# Mutating a nanobody against a histidine phosphatase family protein

The starting design is a 115-residue nanobody with no reliably predicted way of sitting on its target, a histidine phosphatase family protein from Paracoccaceae. Every structure and outcome here is computed, and none of these binders has been made or tested.

Target: MSLRLILMRHAKSDWSDDVPSDHERILNQRGRDACDAIGPWLADHNYETDLTLCSDAARTRETWQRVSEHLKGAHDLKVLPQLYLASATTLLNEIRTCGQQSVTVVAHNPGIGNLANGLVTSPPSHSRFVAFPTLSTLIVEFPNTTWAEIEPRSGQVIDFIVPRDLTD

Starting design: EVQLVESGGGLVQAGESLRLSCAASGSVSNINMMGWYRQPPGKQREGVAAIFADGDINYAESVKGRFAISKANAKNTVYLQMNSLRPEDTAVYYCKVETKYGSYWGQGTQVTVSS

The two are predicted to dock like this:
């Protein structure tokens, strides 16, 4: 069976002086609304996940909490400090340690966008794919039997969406 | 300890442009945010624009479409391009930088827009 990877950039975050650090910035209302659009979309298409690797930033954790409320079935969550503002290489190395058939990563640009652009054999025909804006969600499949063996430019794009596609 | 050097302020006519710059030096390896704030005469300091390490950019509503924030990563420098300036943009403009060790503020640069 093919391996499925879902790459998700966190949703739009707030900006204010009362937040003590970037790590603790929370979602704004646009970001929360976007999660309520993307979550059902994943569920409706049966884009389920066995394991989610999530950065420990407030905004990535809140993104996954809100999105996953719409998903059916149980899944495991790993909150990993090393994914906070991680490079594409760091993200890929973490993915390669997984054993589950479907894995989701919730993280940050530029690393997650660089990873999305670097893993696919051919980019989707979506004008926003290269920039990978907040809550961009890419579904990609690999013919490999283990995550340890996945290579750049070997993933087949199954789907790609941004919140604007759903909220008009 | 981070040192911030602001430049680019001055007196201009309404409708003209200015470009502010703020160069960060010292312990700059973990910059999470660079941004601009302003304090108009007799008012409290307010946020203008911010750029975050993850590429997220935020603007105050009053400047959207007229101001653009950018950074030069190799120089640890943030810029504010201010177009179509109005008298209400008159203020002292402050650079702010966040690192994992804390927040740092510049000394401010005066921007005065005459009609």
């Amino acid at each position: 069976m093919s391996l499925r990877l879902i790459l998700m950039r966190h949703a739009k975050s707030d900006w204010s002086d009362d937040v003590p650090s970037d790590h603790e910035r929370i979602l704004n209302q646009r970001g929360r609304d976007a999660c309520d659009a993307i979550g059902p979309w994943l569920a409706d298409h049966n884009y389920e996940t066995d394991l989610t690797l999530c950065s420990d930033a407030a905004r990535t954790r809140e993104t996954w909490q809100r999105v996953s409320e719409h998903l059916k079935g149980a899944h495991d969550l790993k909150v990993l400090p090393q994914l906070y503002l991680a490079s594409a290489t760091t993200l890929l190395n973490e993915i390669r340690t997984c054993g589950q058939q479907s894995v989701t990563v919730v993280a940050h640009n530029p690393g997650i966008g660089n990873l999305a652009n670097g893993l696919v054999t051919s980019p989707p025909s979506h004008s926003r794919f290269v920039a990978f804006p907040t809550l961009s969600t890419l579904i990609v499949e690999f013919p490999n039997t283990t995550w340890a063996e996945i290579e750049p430019r070997s993933g087949q794009v199954i789907d790609f969406i941004v919140p604007r596609d759903l909220t008009d | 300890e981070v040192q911030l050097v602001e430049s680019g302020g001055g007196l201009v006519q309404a409708g003209e442009s200015l470009r502010l710059s703020c160069a960060a030096s010292g312990s700059v390896s973990n910059i999470n945010m660079m941004g601009w704030y302003r304090q108009p005469p007799g008012k409290q300091r307010e946020g203008v624009a911010a750029i975050f390490a993850d590429g997220d950019i935020n603007y105050a509503e009053s400047v959207k479409g007229r101001f653009a924030i950018s950074k030069a990563n190799a120089k640890n420098t943030v810029y504010l391009q201010m177009n179509s300036l109005r008298p209400e943009d008159t203020a002292v403009y402050y650079c702010k930088v966040e690192t994992k060790y804390g927040s740092y503020w510049g000394q401010g640069t005066q921007v005065t827009v005459s009609s």

Residues are numbered sequentially along each chain, not by an antibody scheme. Each step mutates the best design so far and is compared with it.

## Step 1: D56E

Q: Estimate whether D56E, in CDR2, improves, impairs or maintains binding.

A: It likely maintains it. A pose does emerge, with the longer E56 forming salt bridges to target K12 and R25 and a hydrogen bond to the S13 backbone. These plausible contacts bring no predicted gain, so the starting design stays.

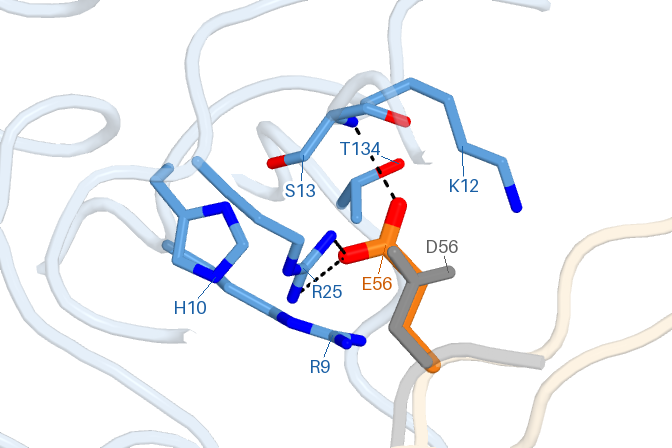
D56E near target K12, S13 and R25, with the old side chain gray, the new one orange and target residues blue. The close-ups each come from a single predicted structure, whose polar contacts are dashed; a bond that most other predictions lack is treated as absent in the text.

## Step 2: A50S

Q: Could you say whether A50S, in CDR2, is likely to hurt the interaction?

A: Yes, it likely does. Serine adds a hydroxyl to a small nonpolar side chain, but neither version docks convincingly, so no contact explains the decline. A50 stays.

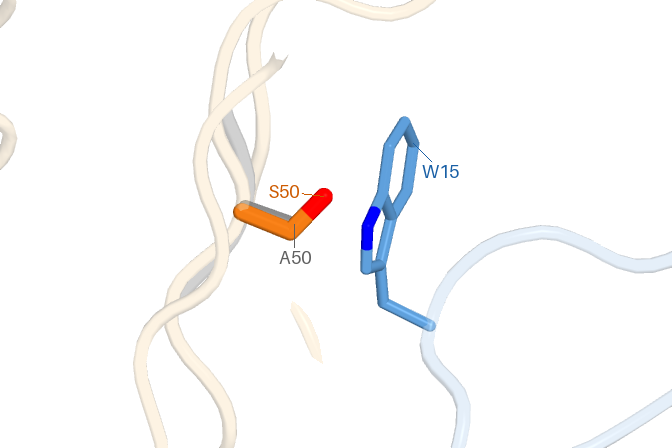
A50S beside target W15.

## Step 3: D54Y

Q: True or false: D54Y, in CDR2, strengthens predicted binding.

A: False; predicted binding gets weaker. An aromatic ring replaces a small acid, and the binder still finds no dependable pose from which to read a cause. The mutation is dropped.

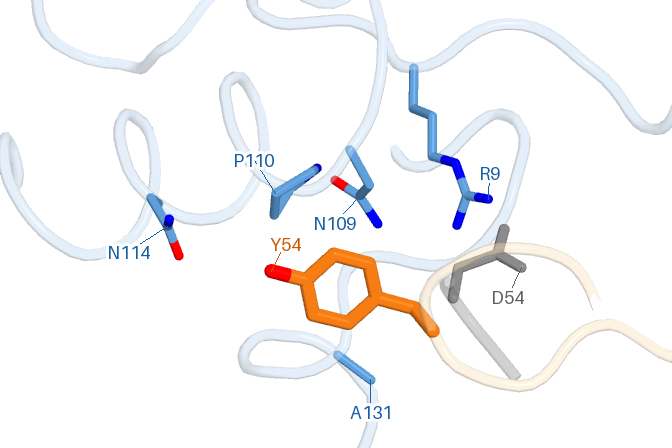
D54Y near target R9, N109 and P110, with the old binder laid onto the new pose.

## Step 4: D54E

Q: What is the expected effect of D54E at the same position?

A: A large improvement. The previously unsettled binder now docks, with E54 forming salt bridges to target R9 and R59. It also hydrogen-bonds to target H10, H108 and the N109 backbone, and rests against L85.

Arginines and histidines make a natural pocket for an anion. Aspartate has the same charge, so glutamate's extra methylene probably supplies the necessary reach. D54E is carried forward.

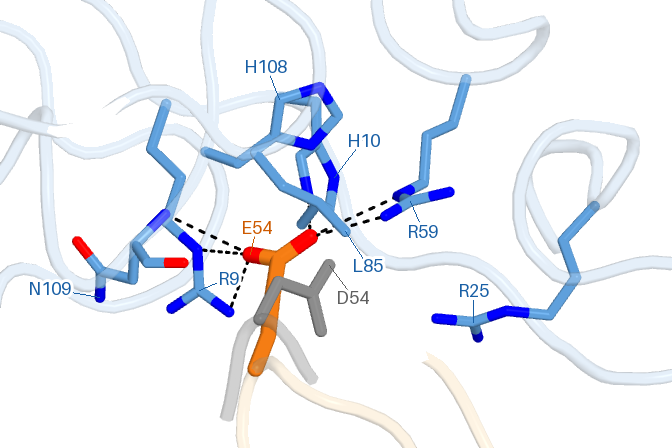
D54E among target R9, H10, R59, H108 and N109.

## Step 5: F52Y

Q: Is F52Y, in CDR2, likely to harm the interaction?

A: Yes, it is predicted to. F52 lies against target W15, D22 and R25. Tyrosine keeps the latter pair and hydrogen-bonds to W15, while binder E98 gains contact with target D22. However, binder N58 loses its hydrogen bond to target D14, and binder K96 its bond to the P20 backbone. The hydroxyl may disturb more than it adds, and F52 stays.

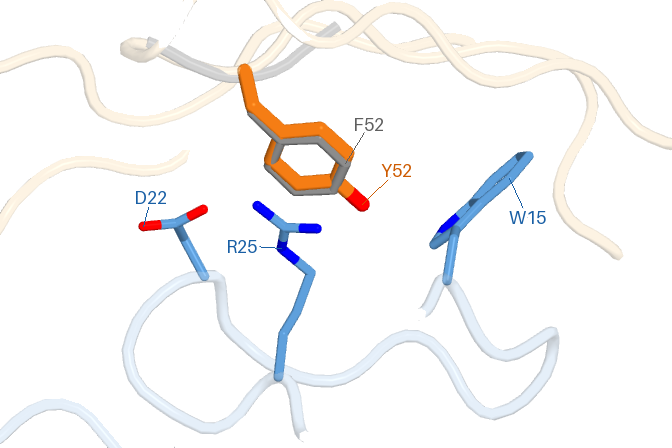
F52Y beside target W15, D22 and R25.

## Step 6: D56N and N58W

Q: True or false: D56N with N58W, both in CDR2, strengthens predicted binding.

A: False; it becomes far weaker in the model. Binder D56 had paired with target R25, while N58 hydrogen-bonded to target D14 and touched W15. The variant has no reliable pose. Lost charge, added bulk or both could be responsible, and neither mutation is kept.

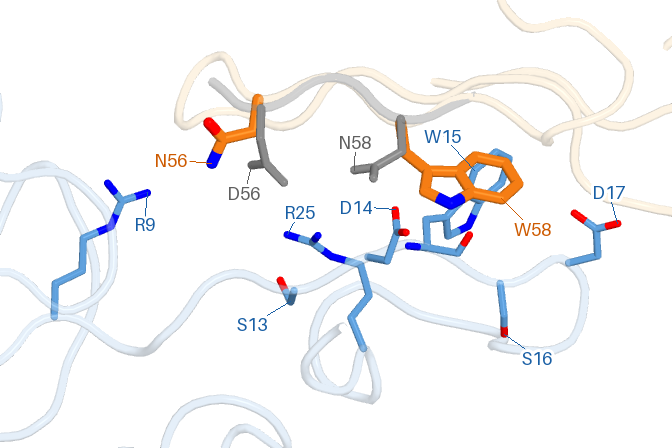
D56N and N58W near target D14, W15 and R25, with the variant laid onto the earlier pose.

## Step 7: A53V

Q: Estimate how A53V, in CDR2, affects binding.

A: It likely impairs it. Alanine only grazes target L85, whereas valine packs against it. That looks favorable, so the contacts do not explain the result. A branched neighbor might hinder the seating of binder E54. A53 stays.

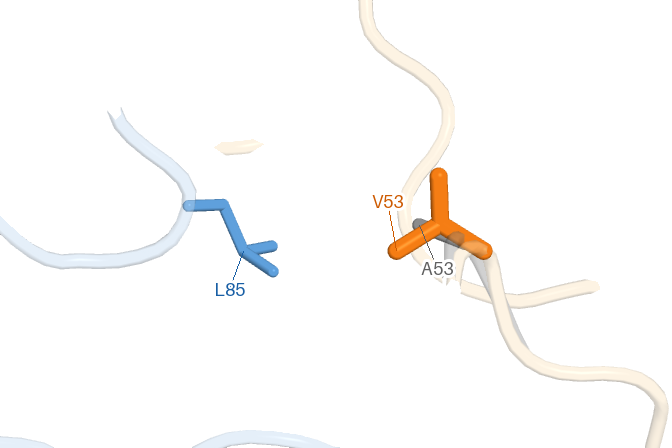
A53V beside target L85.

## Step 8: F52K and E98Q

Q: Would you expect F52K in CDR2, with E98Q in CDR3, to hurt the interaction?

A: Yes, the predicted harm is severe. F52 had covered target W15, D22 and R25, while E98 touched target S21 and hydrogen-bonded to the D22 backbone. Now no convincing pose remains. Lysine may suit an arginine's neighborhood poorly, but the mutations are not tested separately. Both are dropped.

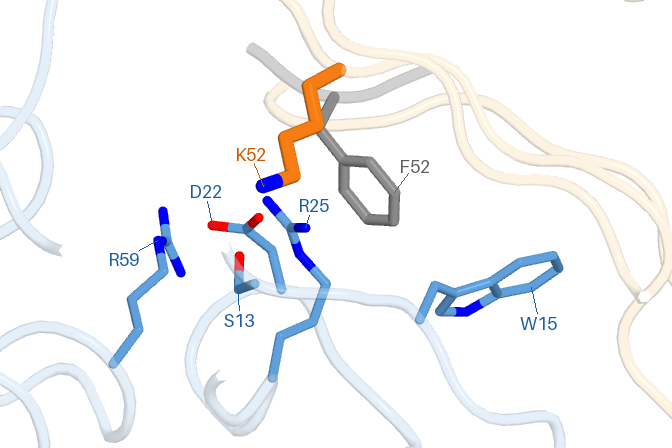
F52K near target W15, D22 and R25, with the variant laid onto the earlier pose.

## Step 9: E54Q

Q: True or false: E54Q, in CDR2, strengthens predicted binding.

A: False; predicted binding falls sharply. Glutamine has glutamate's length and can hydrogen-bond, but it cannot form the salt bridges to target R9 and R59, and the binder no longer docks reliably. Together with step 4, this suggests that the pocket needs both reach and negative charge. E54 stays.

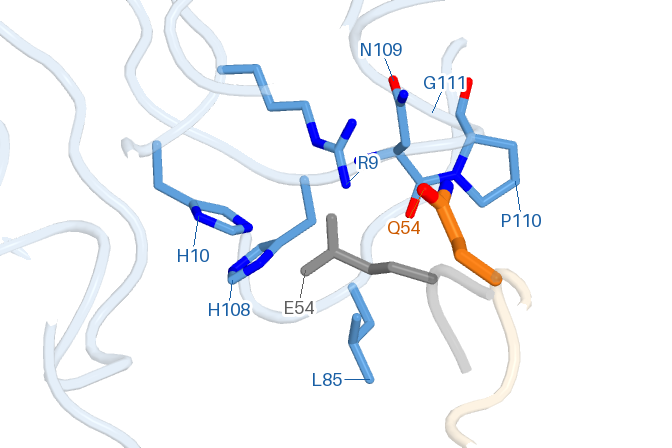
E54Q near target R9, H10 and H108, with the variant laid onto the earlier pose.

## Step 10: N32A and K100R

Q: Do N32A in CDR1 and K100R in CDR3 together improve, impair or maintain binding?

A: They likely improve it. N32 had touched target L85, and the smaller alanine meets target D22 instead. K100 had no lasting partner, while arginine just brushes target P81 and Q82. Binder N58 loses its hydrogen bond to target D14. These modest changes neither explain the gain clearly nor single out one mutation. Both are carried forward.

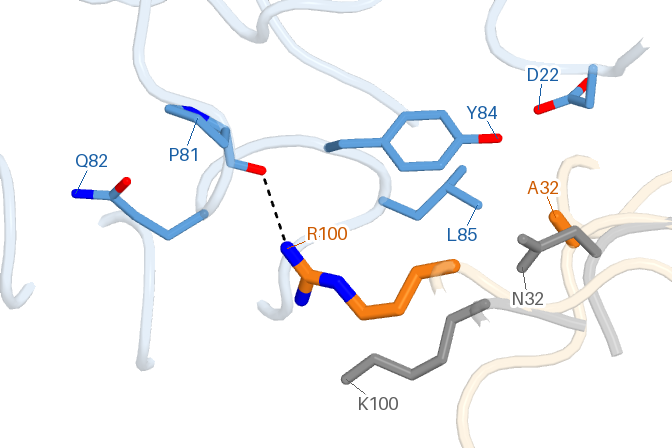
N32A and K100R near target D22, P81, Q82 and L85.

## Step 11: K96R

Q: Could you say whether K96R, in CDR3, is likely to hurt the interaction?

A: Yes, it likely does. Both side chains hydrogen-bond to the target P20 backbone, and the variant adds contact between binder E98 and target D22. Nothing in these contacts accounts for the loss, though arginine's broader tip may fit less well. K96 stays.

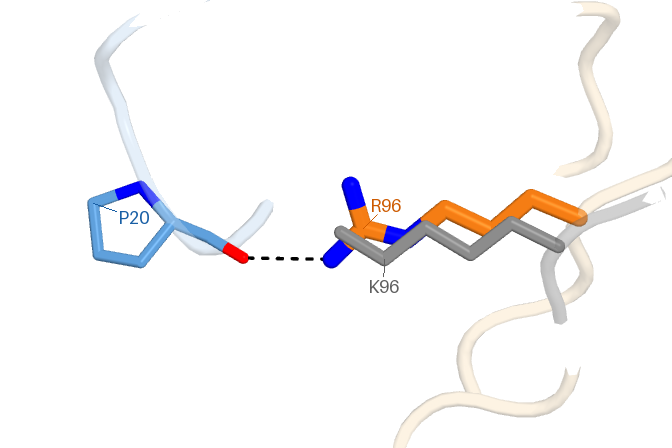
K96R beside target P20.

## Step 12: E98L

Q: True or false: E98L, in CDR3, strengthens predicted binding.

A: True; it improves greatly in the model. Glutamate had touched target S21 and hydrogen-bonded to the D22 backbone. Leucine gives up that bond and nestles against target V19, S21 and D22. A nonpolar side chain plausibly suits the valine and removes an acid from an already acidic stretch.

The pose also shifts. Binder framework residues Y37 and R45 now meet target D17, and Y37 hydrogen-bonds to the W15 backbone. Binder F52 leaves target W15 and D22, and binder D56 parts from target R25. The gain may therefore reflect the whole rearrangement. E98L is carried forward.

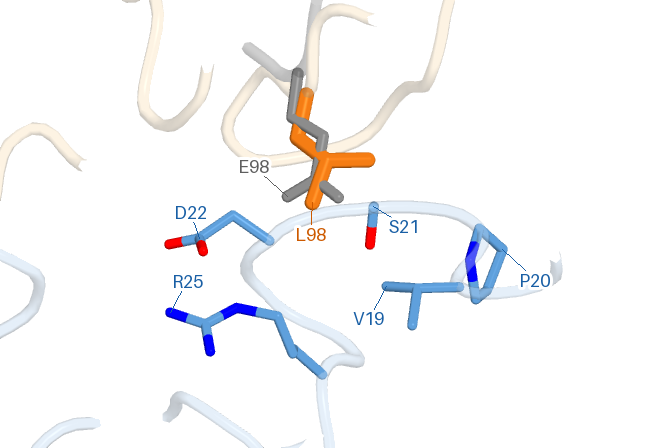
E98L near target V19, S21 and D22, with the old binder laid onto the new pose.

## Step 13: D56L

Q: Estimate the effect of D56L, in CDR2, on binding.

A: It likely impairs it badly. In the shifted pose, binder D56 forms a salt bridge with target R9, whereas leucine finds no steady partner. Binder Y37 and R45 also stop packing against target D17. New contacts, including a salt bridge from binder K96 to target D18, apparently fail to compensate.

An acid seems preferred here, consistent with the neutral result for glutamate in step 1 and the decline in step 6. D56 stays.

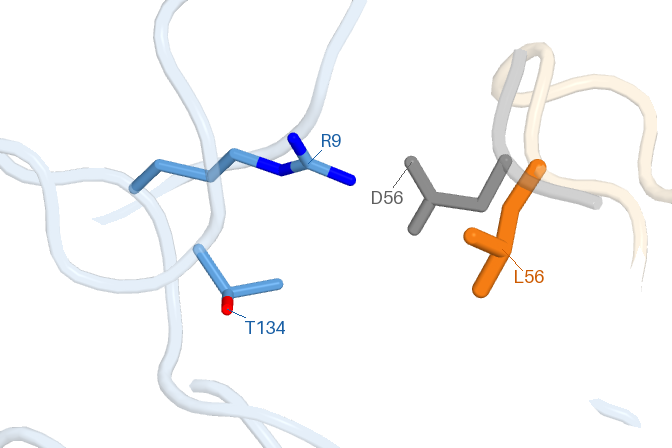
D56L near target R9 and T134.

## Step 14: T99I and S103G

Q: Are T99I and S103G together, both in CDR3, likely to hurt the interaction?

A: No, it probably stays about the same. Positions 99 and 103 keep their backbone hydrogen bonds to the backbones of target D22 and P20, respectively, which may explain the tolerance. Serine's own bond to P20 goes, binder L98 loses target V19, and binder F52 regains target W15. The best design so far is unchanged.

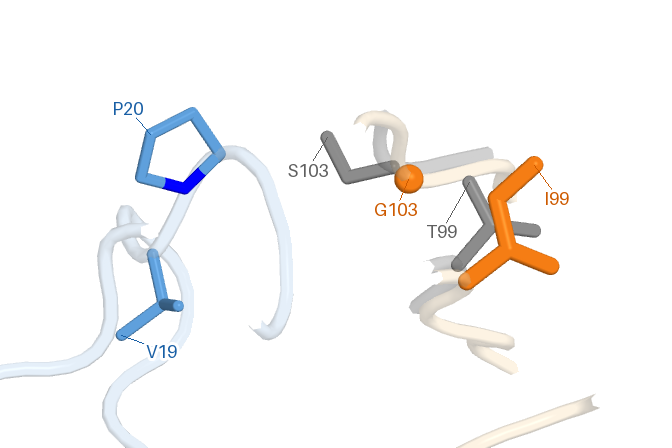
T99I and S103G near target V19 and P20.

## Step 15: S103M

Q: True or false: S103M, in CDR3, strengthens predicted binding.

A: False; predicted binding gets weaker. Methionine keeps the backbone pairing with target P20 and replaces serine's side-chain hydrogen bond with packing. Binder R45 loses its packing on target D17, and binder L98 loses target V19. Step 14 tolerates losing both the hydroxyl and the V19 contact, so bulk is the likelier problem. S103 stays.

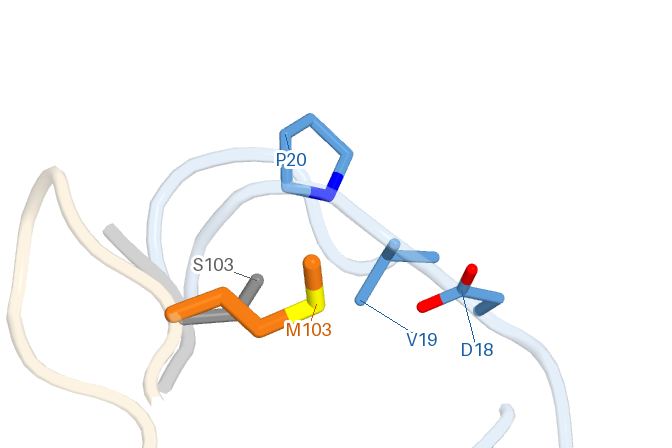
S103M near target D18, V19 and P20.

## Step 16: L98Q and R100K

Q: What is the expected effect of L98Q with R100K, both in CDR3?

A: A large loss of predicted binding. Glutamine keeps leucine's contact with target D22 but loses V19 and S21. In the current pose, R100 forms a salt bridge with the target's D56, hydrogen-bonds to the P81 and H23 backbones, and lies against H23 and Y84. Lysine retains that packing and a backbone bond to target S21, but loses the other polar links.

Binder K96 also releases the backbones of target D17 and V19. Either mutation could drive the decline, and both are dropped.

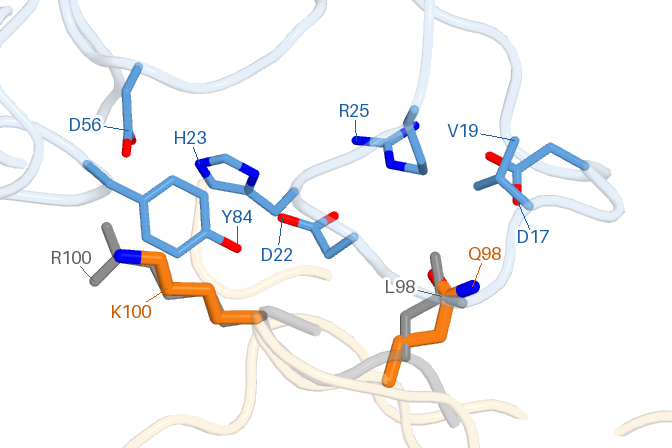
L98Q and R100K near target V19, D22, H23, D56 and Y84.

## Step 17: E54K

Q: Would you expect E54K, in CDR2, to hurt the interaction?

A: Yes, severely, according to the prediction. Lysine replaces the acid that paired with target R9 and R59, and no dependable pose survives. Repulsion from those arginines is a natural inference, although step 9 suggests that losing the negative charge is enough. E54 stays.

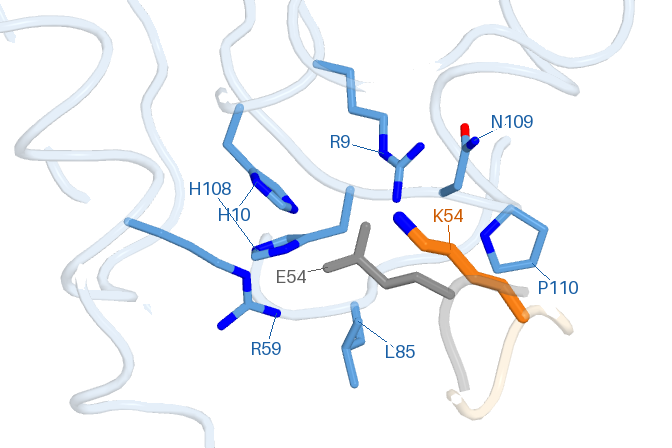
E54K near target R9, H10, R59 and H108, with the variant laid onto the earlier pose.

## Step 18: E54Y and R100N

Q: True or false: E54Y in CDR2, with R100N in CDR3, strengthens predicted binding.

A: False; predicted binding is far weaker. Tyrosine loses glutamate's whole network and merely rests on target P110. Asparagine keeps its backbone bonds and touches target Y84, but loses arginine's links to target D56 and P81. Binder Y37 and R45 also stop packing on target D17. Earlier steps make position 54 a strong suspect, though this pair cannot apportion the loss. Neither is kept.

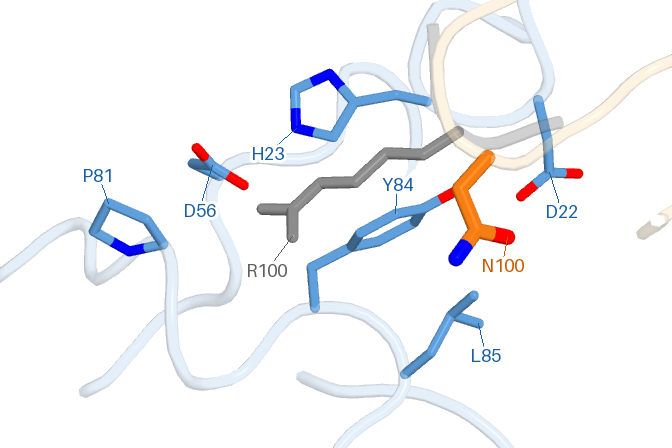
R100N near target H23, D56, P81 and Y84.

## The best design

The best design overall comes from step 12 and carries N32A, D54E, E98L and K100R. It has a confidently modelled interface and is predicted to bind far better than the start.

Final design: EVQLVESGGGLVQAGESLRLSCAASGSVSNIAMMGWYRQPPGKQREGVAAIFAEGDINYAESVKGRFAISKANAKNTVYLQMNSLRPEDTAVYYCKVLTRYGSYWGQGTQVTVSS

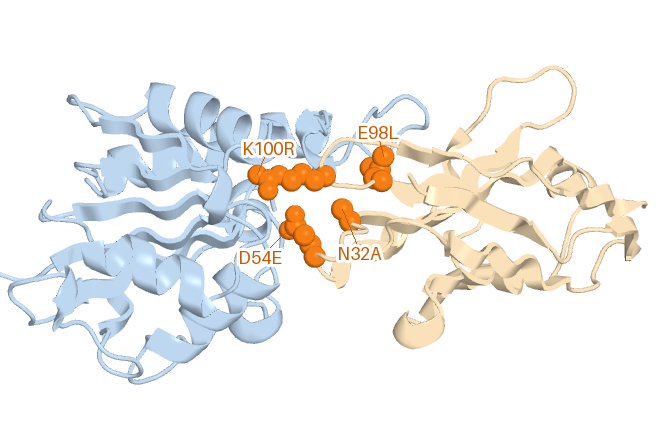
The final complex, with the target pale blue, the binder pale orange and the side chains that differ from the start as orange spheres.

## What this target wants

Above all, the predictions favor glutamate at binder position 54, reaching into the pocket of target R9, H10, R59 and H108. Shorter, neutral, aromatic and positive alternatives all fare worse. They also favor an acid at binder position 56, beside target R9.

Along target residues 17 to 23, the predictions favor nonpolar leucine at binder position 98, lysine at 96 and a small residue at 103, with backbone hydrogen bonds from 99, 100 and 103. Arginine at 100 reaches target D56 and P81, though its benefit, like that of alanine at 32, is never isolated. Binder framework residues Y37, R45 and W105 complete the interface around target D17, while binder A50 and N58 meet target W15, and binder F52 meets target R25.

The predictions argue against removing either CDR2 acid, adding a hydroxyl at binder position 50 or 52, or enlarging 53, 96 or 103. An extra local contact often accompanies weaker predicted binding, so each mutation is best judged across the whole interface.